# Refining a minibinder against an Emticicia exonuclease domain

The starting design is a helical minibinder of 89 residues, modelled against an exonuclease domain-containing protein from Emticicia.

Target sequence: MRKILFFDTETTGLPQFYNVPITQVNNWPRLVQLAFLEYYEDGSLAAKHNYIIKPEGFTIPRDATLIHRITNEQAQTEGKDLTQVLDIFADAISESAILIAHNFDFDRNIVGAEFVRKEFDTKPLLTKRSFCTMKNKDVVSFCRITGKNGYKWPKLEELYYKLFNQRFIDAHDASIDIEATAKCFWELLRRGVIRA

Starting design: NLTEETRQYNKMTDDQKEQREYFNEKYSEALAKVLLPPAEELSPQEKENRRRYEEMLARINAAKDAGASYKELIKLNAEFYRLVKETQQ

Predicted structure:
Amino acid sequence: MRKILFFDTETTGLPQFYNVPITQVNNWPRLVQLAFLEYYEDGSLAAKHNYIIKPEGFTIPRDATLIHRITNEQAQTEGKDLTQVLDIFADAISESAILIAHNFDFDRNIVGAEFVRKEFDTKPLLTKRSFCTMKNKDVVSFCRITGKNGYKWPKLEELYYKLFNQRFIDAHDASIDIEATAKCFWELLRRGVIRA
Amino acid sequence: NLTEETRQYNKMTDDQKEQREYFNEKYSEALAKVLLPPAEELSPQEKENRRRYEEMLARINAAKDAGASYKELIKLNAEFYRLVKETQQ
Repeated sequence: MRKILFFDTETTGLPQFYNVPITQVNNWPRLVQLAFLEYYEDGSLAAKHNYIIKPEGFTIPRDATLIHRITNEQAQTEGKDLTQVLDIFADAISESAILIAHNFDFDRNIVGAEFVRKEFDTKPLLTKRSFCTMKNKDVVSFCRITGKNGYKWPKLEELYYKLFNQRFIDAHDASIDIEATAKCFWELLRRGVIRA
Repeated sequence: NLTEETRQYNKMTDDQKEQREYFNEKYSEALAKVLLPPAEELSPQEKENRRRYEEMLARINAAKDAGASYKELIKLNAEFYRLVKETQQ
């Protein structure tokens, strides 16, 4: 049975441009945490992964730590080697029918720039079928949240509230937030708002 | 700096502008929770920093309520992020 891969990242900050090729690595902030969940197509959980990444030649800025609470000291002492984490993630991609994230293009490009830096084959990450729980037109229409130019892209907590009528507090911890993303996806599927 | 950010904004696609607004909203809310806690034991420097954060966030919120353009909001958020970097080094 093929798997469904959900992933989320924490980073050193934001890119200068959001629609620049991953080969322009200096545009993209560095990966600080990679969390991903592997599900079977029937909705049963296959595996959970959560990796803090050991910084290579940079320090985690204080303003990034304020958001996700991962300090440079913690990442240096507790973090896992980047190449090893990318190896594990590349294997998960190869076993997956679809890649899912809330704001997919962002997280894909963060990881993709790391693949480029480590000379990994980027084609599986760039070409695998994908789903964005934020930008998907049916999700946006379901949420119907007024923005400046029609309906805005929902934040994860807004999507969660629309689906469950419960507040989800964005933890800015990829391991917690990715579980909320997966829960939202399965409920969207169950309601027939989206099709896999 | 702010001049460079204005130049880069003018080159952005609609998708890039919306990505920038999404993250500006998400991250300013997250920073406000951390920088403006209900706690009261603050040093004089922390009190001054809190005043400056509140002032910047109030300017951002007022601009949003007034229907400010993405360009205006990006400038204000850039000022806020610069303040955070300056005070949290």

Helix 2 of the binder supplies most of the interface. Its early and middle turns lie against target Tyr18, Asn103, Trp153 and Lys155, all in loops, and its later turns reach the helical target residues Leu66 and Ile67. Helix 4 adds contacts with target Asp63, Leu66 and Lys148, while helix 1 touches target Phe17. All structures and outcomes here are computed predictions, untested by experiment.

Each step modifies the baseline, meaning the best design so far. Changes always refer to the binder.

## 1. R20M

With R20M, predicted affinity decreases sharply. Binder Arg20, in helix 2, rests against target Tyr18 and hydrogen-bonds to the backbone of target Gln16. Methionine is also long but cannot donate that bond, which may be why the variant has no reliable placement. The starting design remains the baseline.

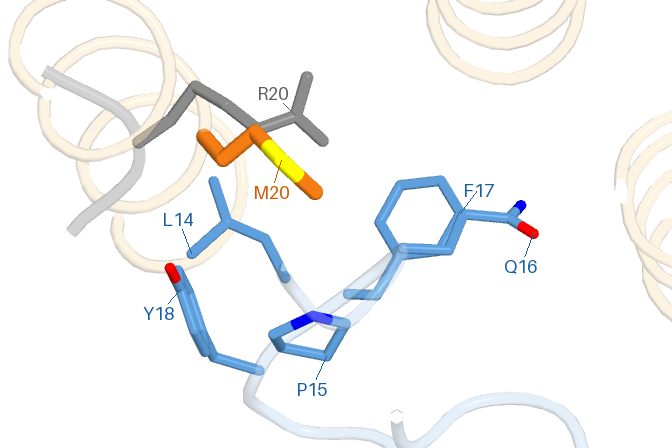
R20M near target Gln16, Phe17 and Tyr18, with the old side chain in gray, the new one in orange and target residues in blue. Each close-up shows one of several predicted models, with close polar atoms joined by dashes; the text follows the consensus of the predictions, so the two can differ.

## 2. F23D

F23D ranks higher and becomes the baseline. Binder Phe23, midway along helix 2, sits against target Leu14, Tyr18 and Phe106. Aspartate gives up the last of these but forms hydrogen bonds to target Tyr18 and Asn103, suggesting that this partly hydrophobic site rewards a small acceptor. Elsewhere, the binder's N-terminal region gains contacts with target Phe17 and Asn19.

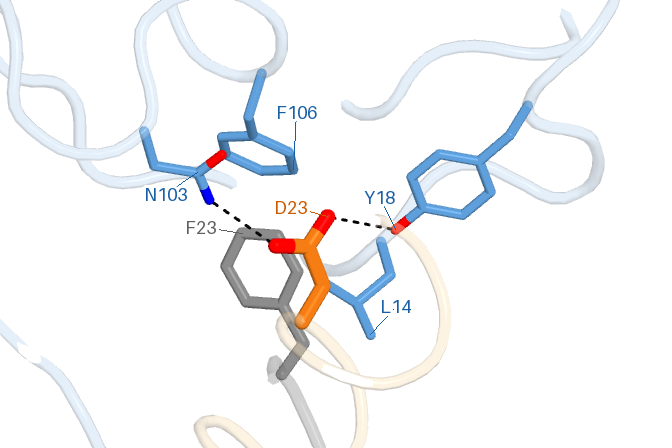
F23D among target Leu14, Tyr18, Asn103 and Phe106.

## 3. Y22W

Y22W is predicted to weaken binding greatly and is dropped. Binder Tyr22, in helix 2, nestles among target Asn103, Met134, Trp153 and Lys155, with hydrogen bonds to target His102 and the Pro154 backbone. Tryptophan yields no dependable model of the complex. It lacks the hydroxyl, and its larger ring probably fits poorly.

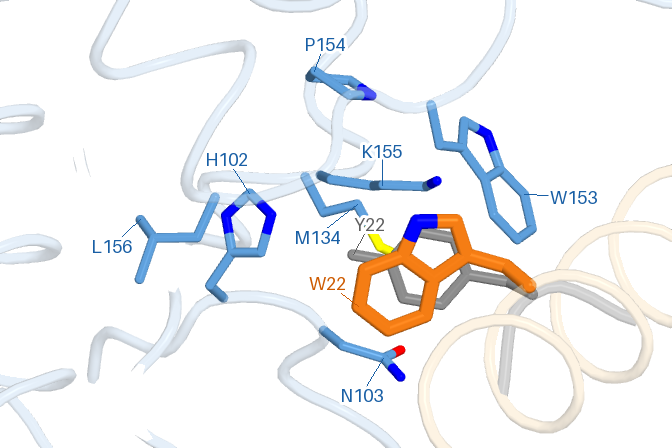
Y22W with target His102, Met134, Trp153, Pro154 and Lys155.

## 4. D23F, K26Q and Y27V

Together, D23F, K26Q and Y27V rank far lower, so the baseline stands. Reverting binder Asp23 removes its hydrogen-bonding group. Valine is probably too short to replace binder Tyr27, which covers target Gly13, Leu14 and Ile67 and hydrogen-bonds to target Asp63. Binder Lys26 only grazes target Asp170 and His172. The variant's position is uncertain, and the three helix 2 changes cannot be separated.

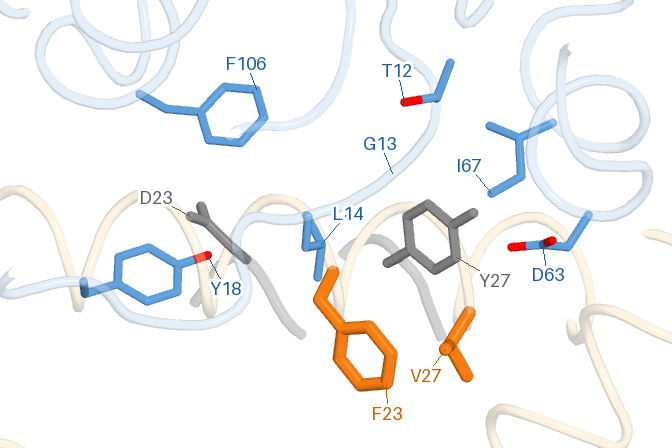
D23F and Y27V laid onto the baseline pose, near target Leu14, Tyr18, Asp63 and Ile67.

## 5. R20G, E21T and K26R

The combination of R20G, E21T and K26R brings a large decrease in predicted affinity and is discarded. No convincing bound arrangement emerges. Binder Glu21 has no consistent target partner and binder Lys26 is peripheral, so suspicion falls on R20G, though it is not isolated. Glycine removes the side chain lying against target Tyr18 and tends to destabilize helices.

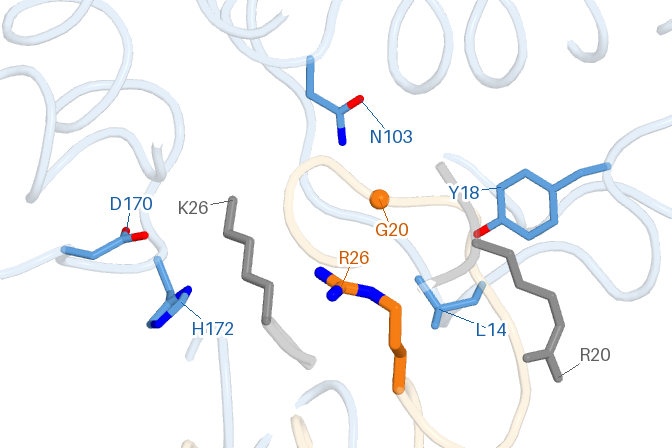
R20G and K26R superimposed on the baseline pose, with target Tyr18, Asp170 and His172.

## 6. Y22E

Y22E ranks far below the baseline and is not kept. Glutamate might seem a good partner for target Lys155, yet the variant cannot be placed with confidence. The likely cost is the ring of binder Tyr22, which offers target Met134 and Trp153 a broad surface that a carboxylate cannot supply.

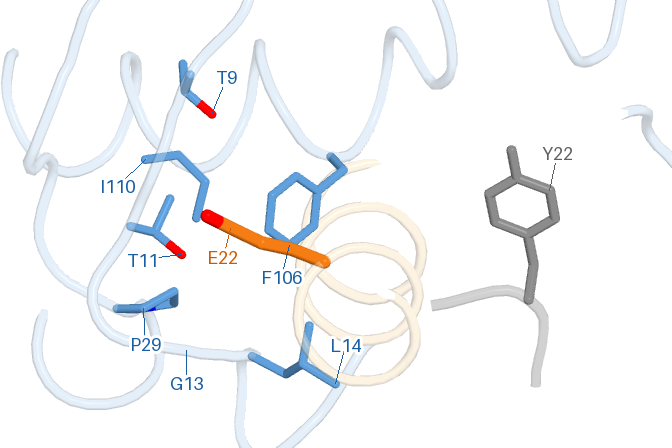
Y22E laid onto the baseline pose, with target Thr11, Gly13, Leu14 and Phe106 drawn.

## 7. V34M

After V34M, predicted affinity decreases steeply, and valine stays. Binder Val34 meets target Leu66 toward the end of helix 2. Methionine is also hydrophobic, but leaves the binding geometry unresolved. A compact side chain may fit better here, although this one contact does not explain so large a loss.

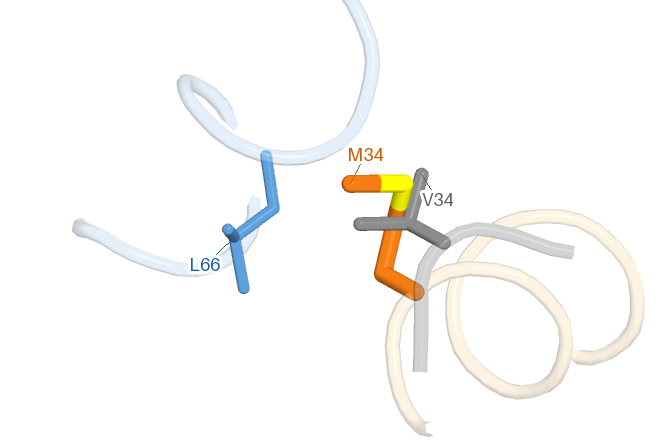
V34M beside target Leu66.

## 8. R20H, D23F and N24Q

R20H, D23F and N24Q are jointly predicted to weaken binding substantially, leaving the baseline unchanged. Binder His20 still meets target Tyr18, and binder Gln24 skims target Leu14 as asparagine does. Binder Phe23 regains target Phe106 at the expense of hydrogen bonds to target Tyr18 and Asn103. Bonds from binder Gln19 to target Lys135 and from binder Tyr22 to target His102 also disappear. A thinner polar network plausibly explains the combined result.

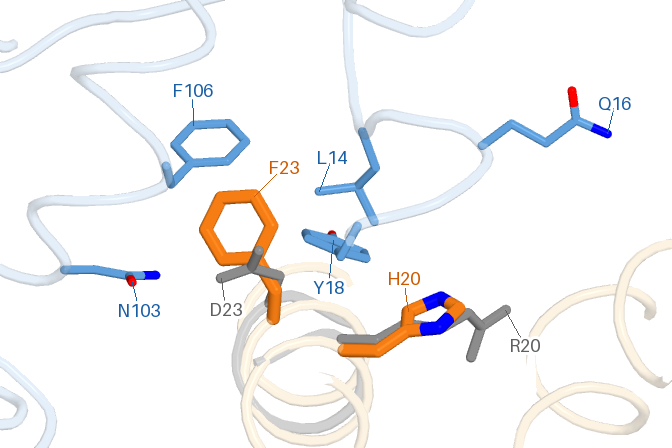
D23F and R20H with target Leu14, Tyr18, Asn103 and Phe106.

## 9. D15E

D15E leaves predicted affinity essentially unchanged and is not adopted. Either acid, early in helix 2, forms a salt bridge with target Lys135, touches target Trp153 and sits near the like-charged target Asp105. The extra methylene appears to leave attraction and repulsion in the same balance.

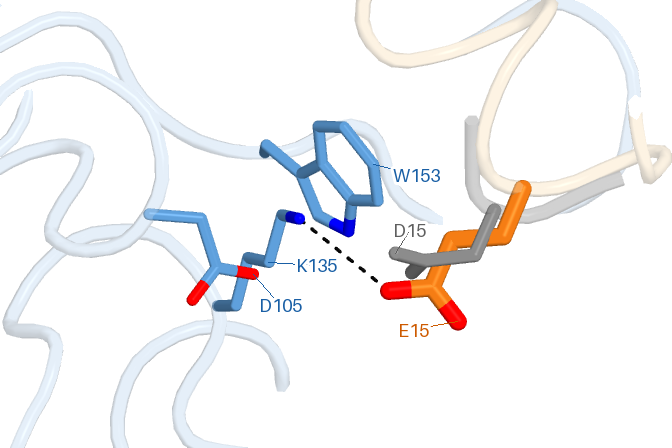
D15E near target Asp105, Lys135 and Trp153.

## 10. E18Q

With E18Q, predicted affinity increases, and the change joins the baseline. Binder residue 18, in helix 2, lies against target Trp153 both before and after. A neutral amide may be cheaper than a carboxylate to shield from water beside that ring. The contacts themselves do not explain the gain: binder Glu5 even loses target Phe17, and binder Leu31 loses target Leu66.

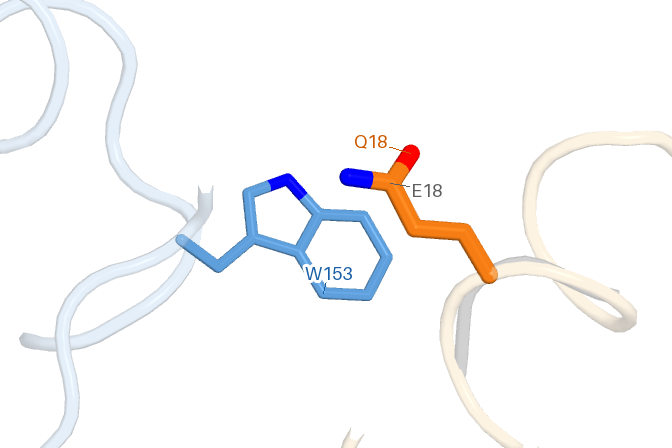
E18Q beside target Trp153.

## 11. M12L, E25Q and Y81L

M12L, E25Q and Y81L together are predicted to strengthen binding, and all three carry forward. In the loop before helix 2, binder Leu12 keeps methionine's contact with target Asn19 and adds target Tyr18. Binder Gln25, in helix 2, gives up glutamate's salt bridge to target Lys155. In helix 4, binder Tyr81 rests on target Leu14, whereas leucine merely brushes target Asp63.

Binder Leu31 recovers target Leu66, while hydrogen bonds to target His102 and the target Gln16 backbone are lost. This mixed picture gives no clear reason for the gain, and the step singles out no one change.

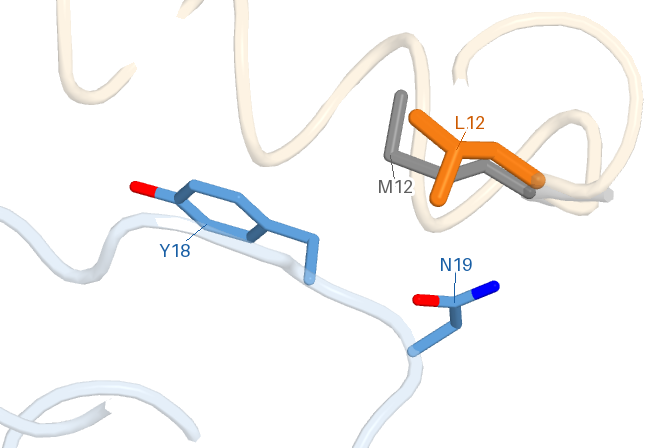
M12L next to target Tyr18 and Asn19.

## 12. Y22G

Y22G ranks far lower and is set aside. Glycine removes the ring that binder Tyr22 inserts among target Asn103, Met134, Trp153 and Lys155, along with the group bonding to the target Pro154 backbone. No trustworthy pose remains. Larger, acidic and minimal replacements all fare badly, which points to a specific fit for tyrosine.

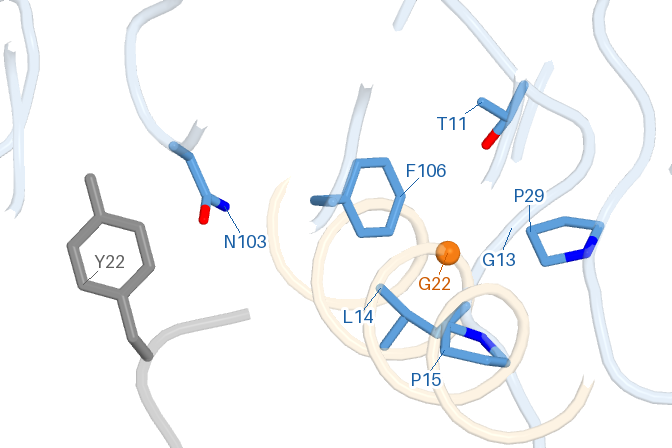
Y22G overlaid on the baseline pose, with target Leu14, Pro15, Asn103 and Phe106 drawn.

## 13. L12M, R20M and K26Q

Under L12M, R20M and K26Q, predicted affinity decreases greatly, so none is retained. The complex is too uncertain to read. In the baseline, binder Leu12 and Arg20 both lean on target Tyr18, while binder Lys26 hardly reaches target Asp170. Given step 1, R20M is the likeliest cause, though the others may contribute.

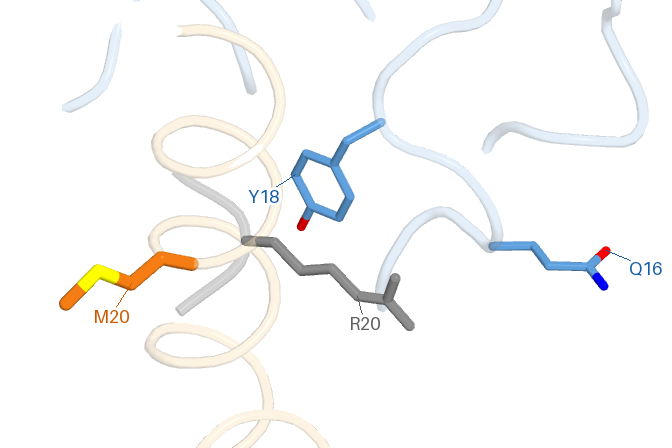
R20M laid onto the baseline pose, beside target Gln16 and Tyr18.

## 14. R20G, Y70F and Q88M

The variant carrying R20G, Y70F and Q88M ranks much lower, and the baseline holds. The binder shifts on the target, with its Gly20 almost out of reach of target Tyr18. In helix 4, binder Phe70 preserves the contact with target Lys148. Binder Met88 keeps target Leu66 and adds target Arg62 and Asp63, including a backbone hydrogen bond to the arginine. These additions apparently fail to offset the loss of binder Arg20, although no change is isolated.

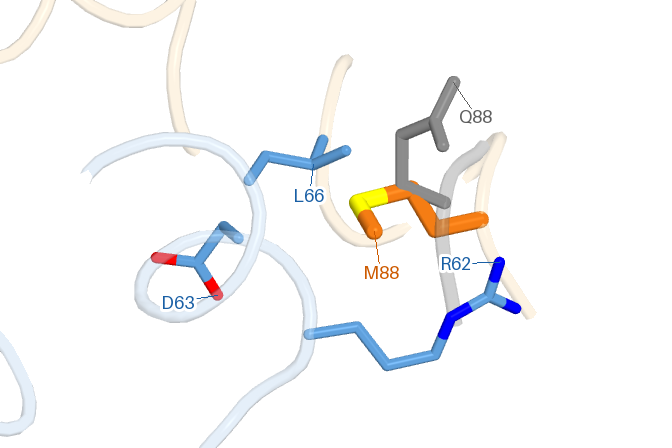
Q88M with target Arg62, Asp63 and Leu66.

## 15. L12M

On its own, L12M ranks about level with the baseline, so leucine stays. Binder Met12 keeps target Asn19 but loses target Tyr18, and binder Gln8 gains a hydrogen bond to target Asn19. Because this reversal costs little, the gain in step 11 probably owes more to E25Q, Y81L or both.

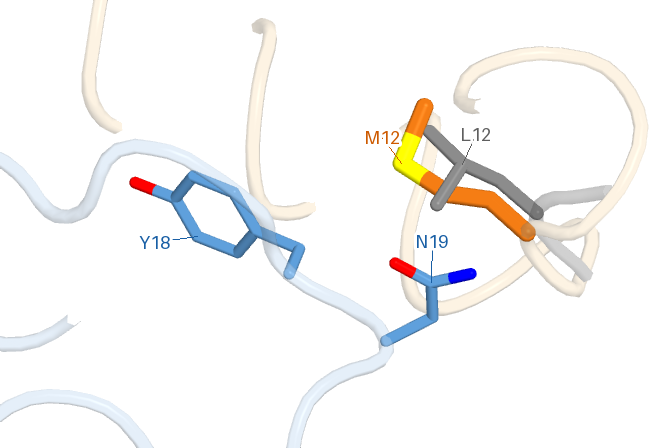
L12M next to target Tyr18 and Asn19.

## 16. Y27R

Y27R has no appreciable effect on predicted affinity and is not carried forward. Like tyrosine, binder Arg27 lies along target Leu14 and Ile67. It loses target Gly13 and replaces the hydrogen bond to target Asp63 with a salt bridge. Both side chains offer a nonpolar stretch ending in a donor, which may make them interchangeable here.

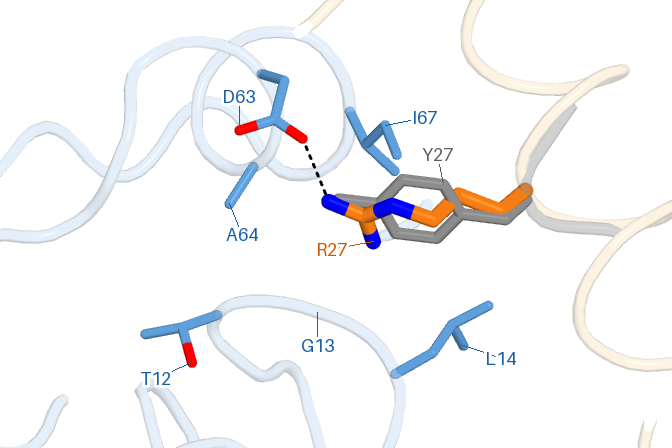
Y27R among target Gly13, Leu14, Asp63 and Ile67.

## 17. L31P

L31P is predicted to weaken binding severely and is dropped. Binder Leu31 fits against target Asp63, Leu66 and Ile67, whereas proline makes only glancing contact with target Leu66, Ile67 and Arg69. The binder moves, and its Tyr22 and Tyr27 lose their hydrogen bonds to target Pro154 and Asp63, despite some new contacts elsewhere. Proline lacks a backbone NH and probably distorts helix 2 as well as shrinking the hydrophobic contact.

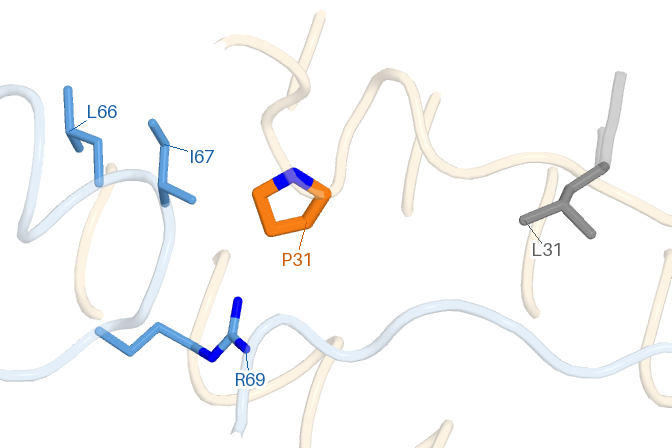
L31P with the baseline binder laid onto the new pose, near target Leu66, Ile67 and Arg69.

## 18. R20M

Applied alone to the current baseline, R20M ranks far lower and is rejected. As in step 1, no reliable complex results. Here binder Arg20 contacts target Tyr18 without a hydrogen bond to target Gln16, so losing that bond cannot be the whole explanation. Arginine's flat, positive end group may suit the aromatic ring in a way methionine cannot.

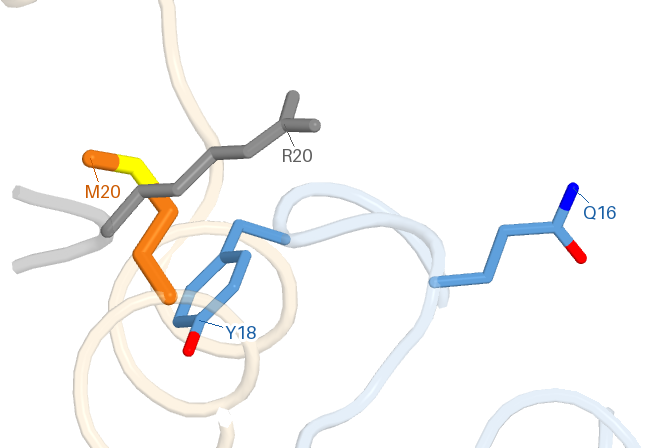
R20M superimposed on the baseline pose, with target Gln16 and Tyr18.

## The best design and what the target favors

The best design is the baseline from step 11, carrying M12L, E18Q, F23D, E25Q and Y81L. It ranks far higher than the start, and its interface is predicted with confidence.

Final design: NLTEETRQYNKLTDDQKQQREYDNQKYSEALAKVLLPPAEELSPQEKENRRRYEEMLARINAAKDAGASYKELIKLNAEFLRLVKETQQ

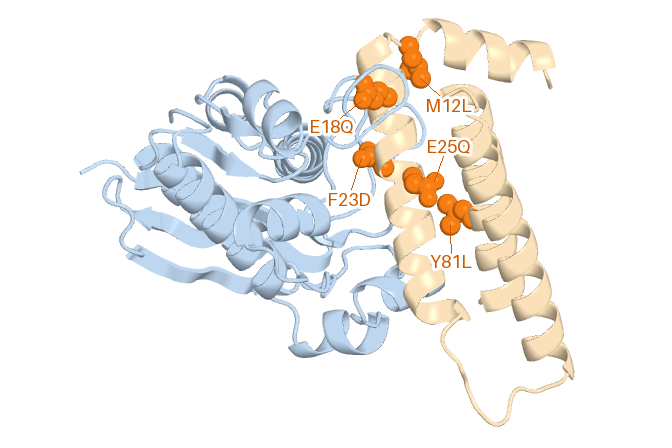
The whole final complex, with the target in pale blue, the binder in pale orange and side chains that differ from the start as orange spheres.

The predictions favor an interface carried by binder helix 2. At its center they prefer binder Arg20 against target Tyr18, and binder Tyr22 among target Met134, Trp153 and Lys155. The two individually supported gains are a small acceptor, binder Asp23, facing target Tyr18 and Asn103, and a neutral amide, binder Gln18, beside target Trp153.

Farther along, the models favor hydrophobic binder Leu31 and compact Val34 near target Leu66. Binder position 27 accepts tyrosine or arginine, both long enough to span target Leu14 and Ile67 and bond to target Asp63. Binder position 15 takes either acid, and position 12 either leucine or methionine. Binder Gln25 and Leu81 are supported only as part of a combination.

The predictions argue against replacing binder Arg20 or Tyr22, restoring phenylalanine at position 23, lengthening position 34 to methionine, or putting glycine or proline on the contact face of helix 2. They also caution against judging a change by added contacts alone, since a design can lose a salt bridge and still rank higher.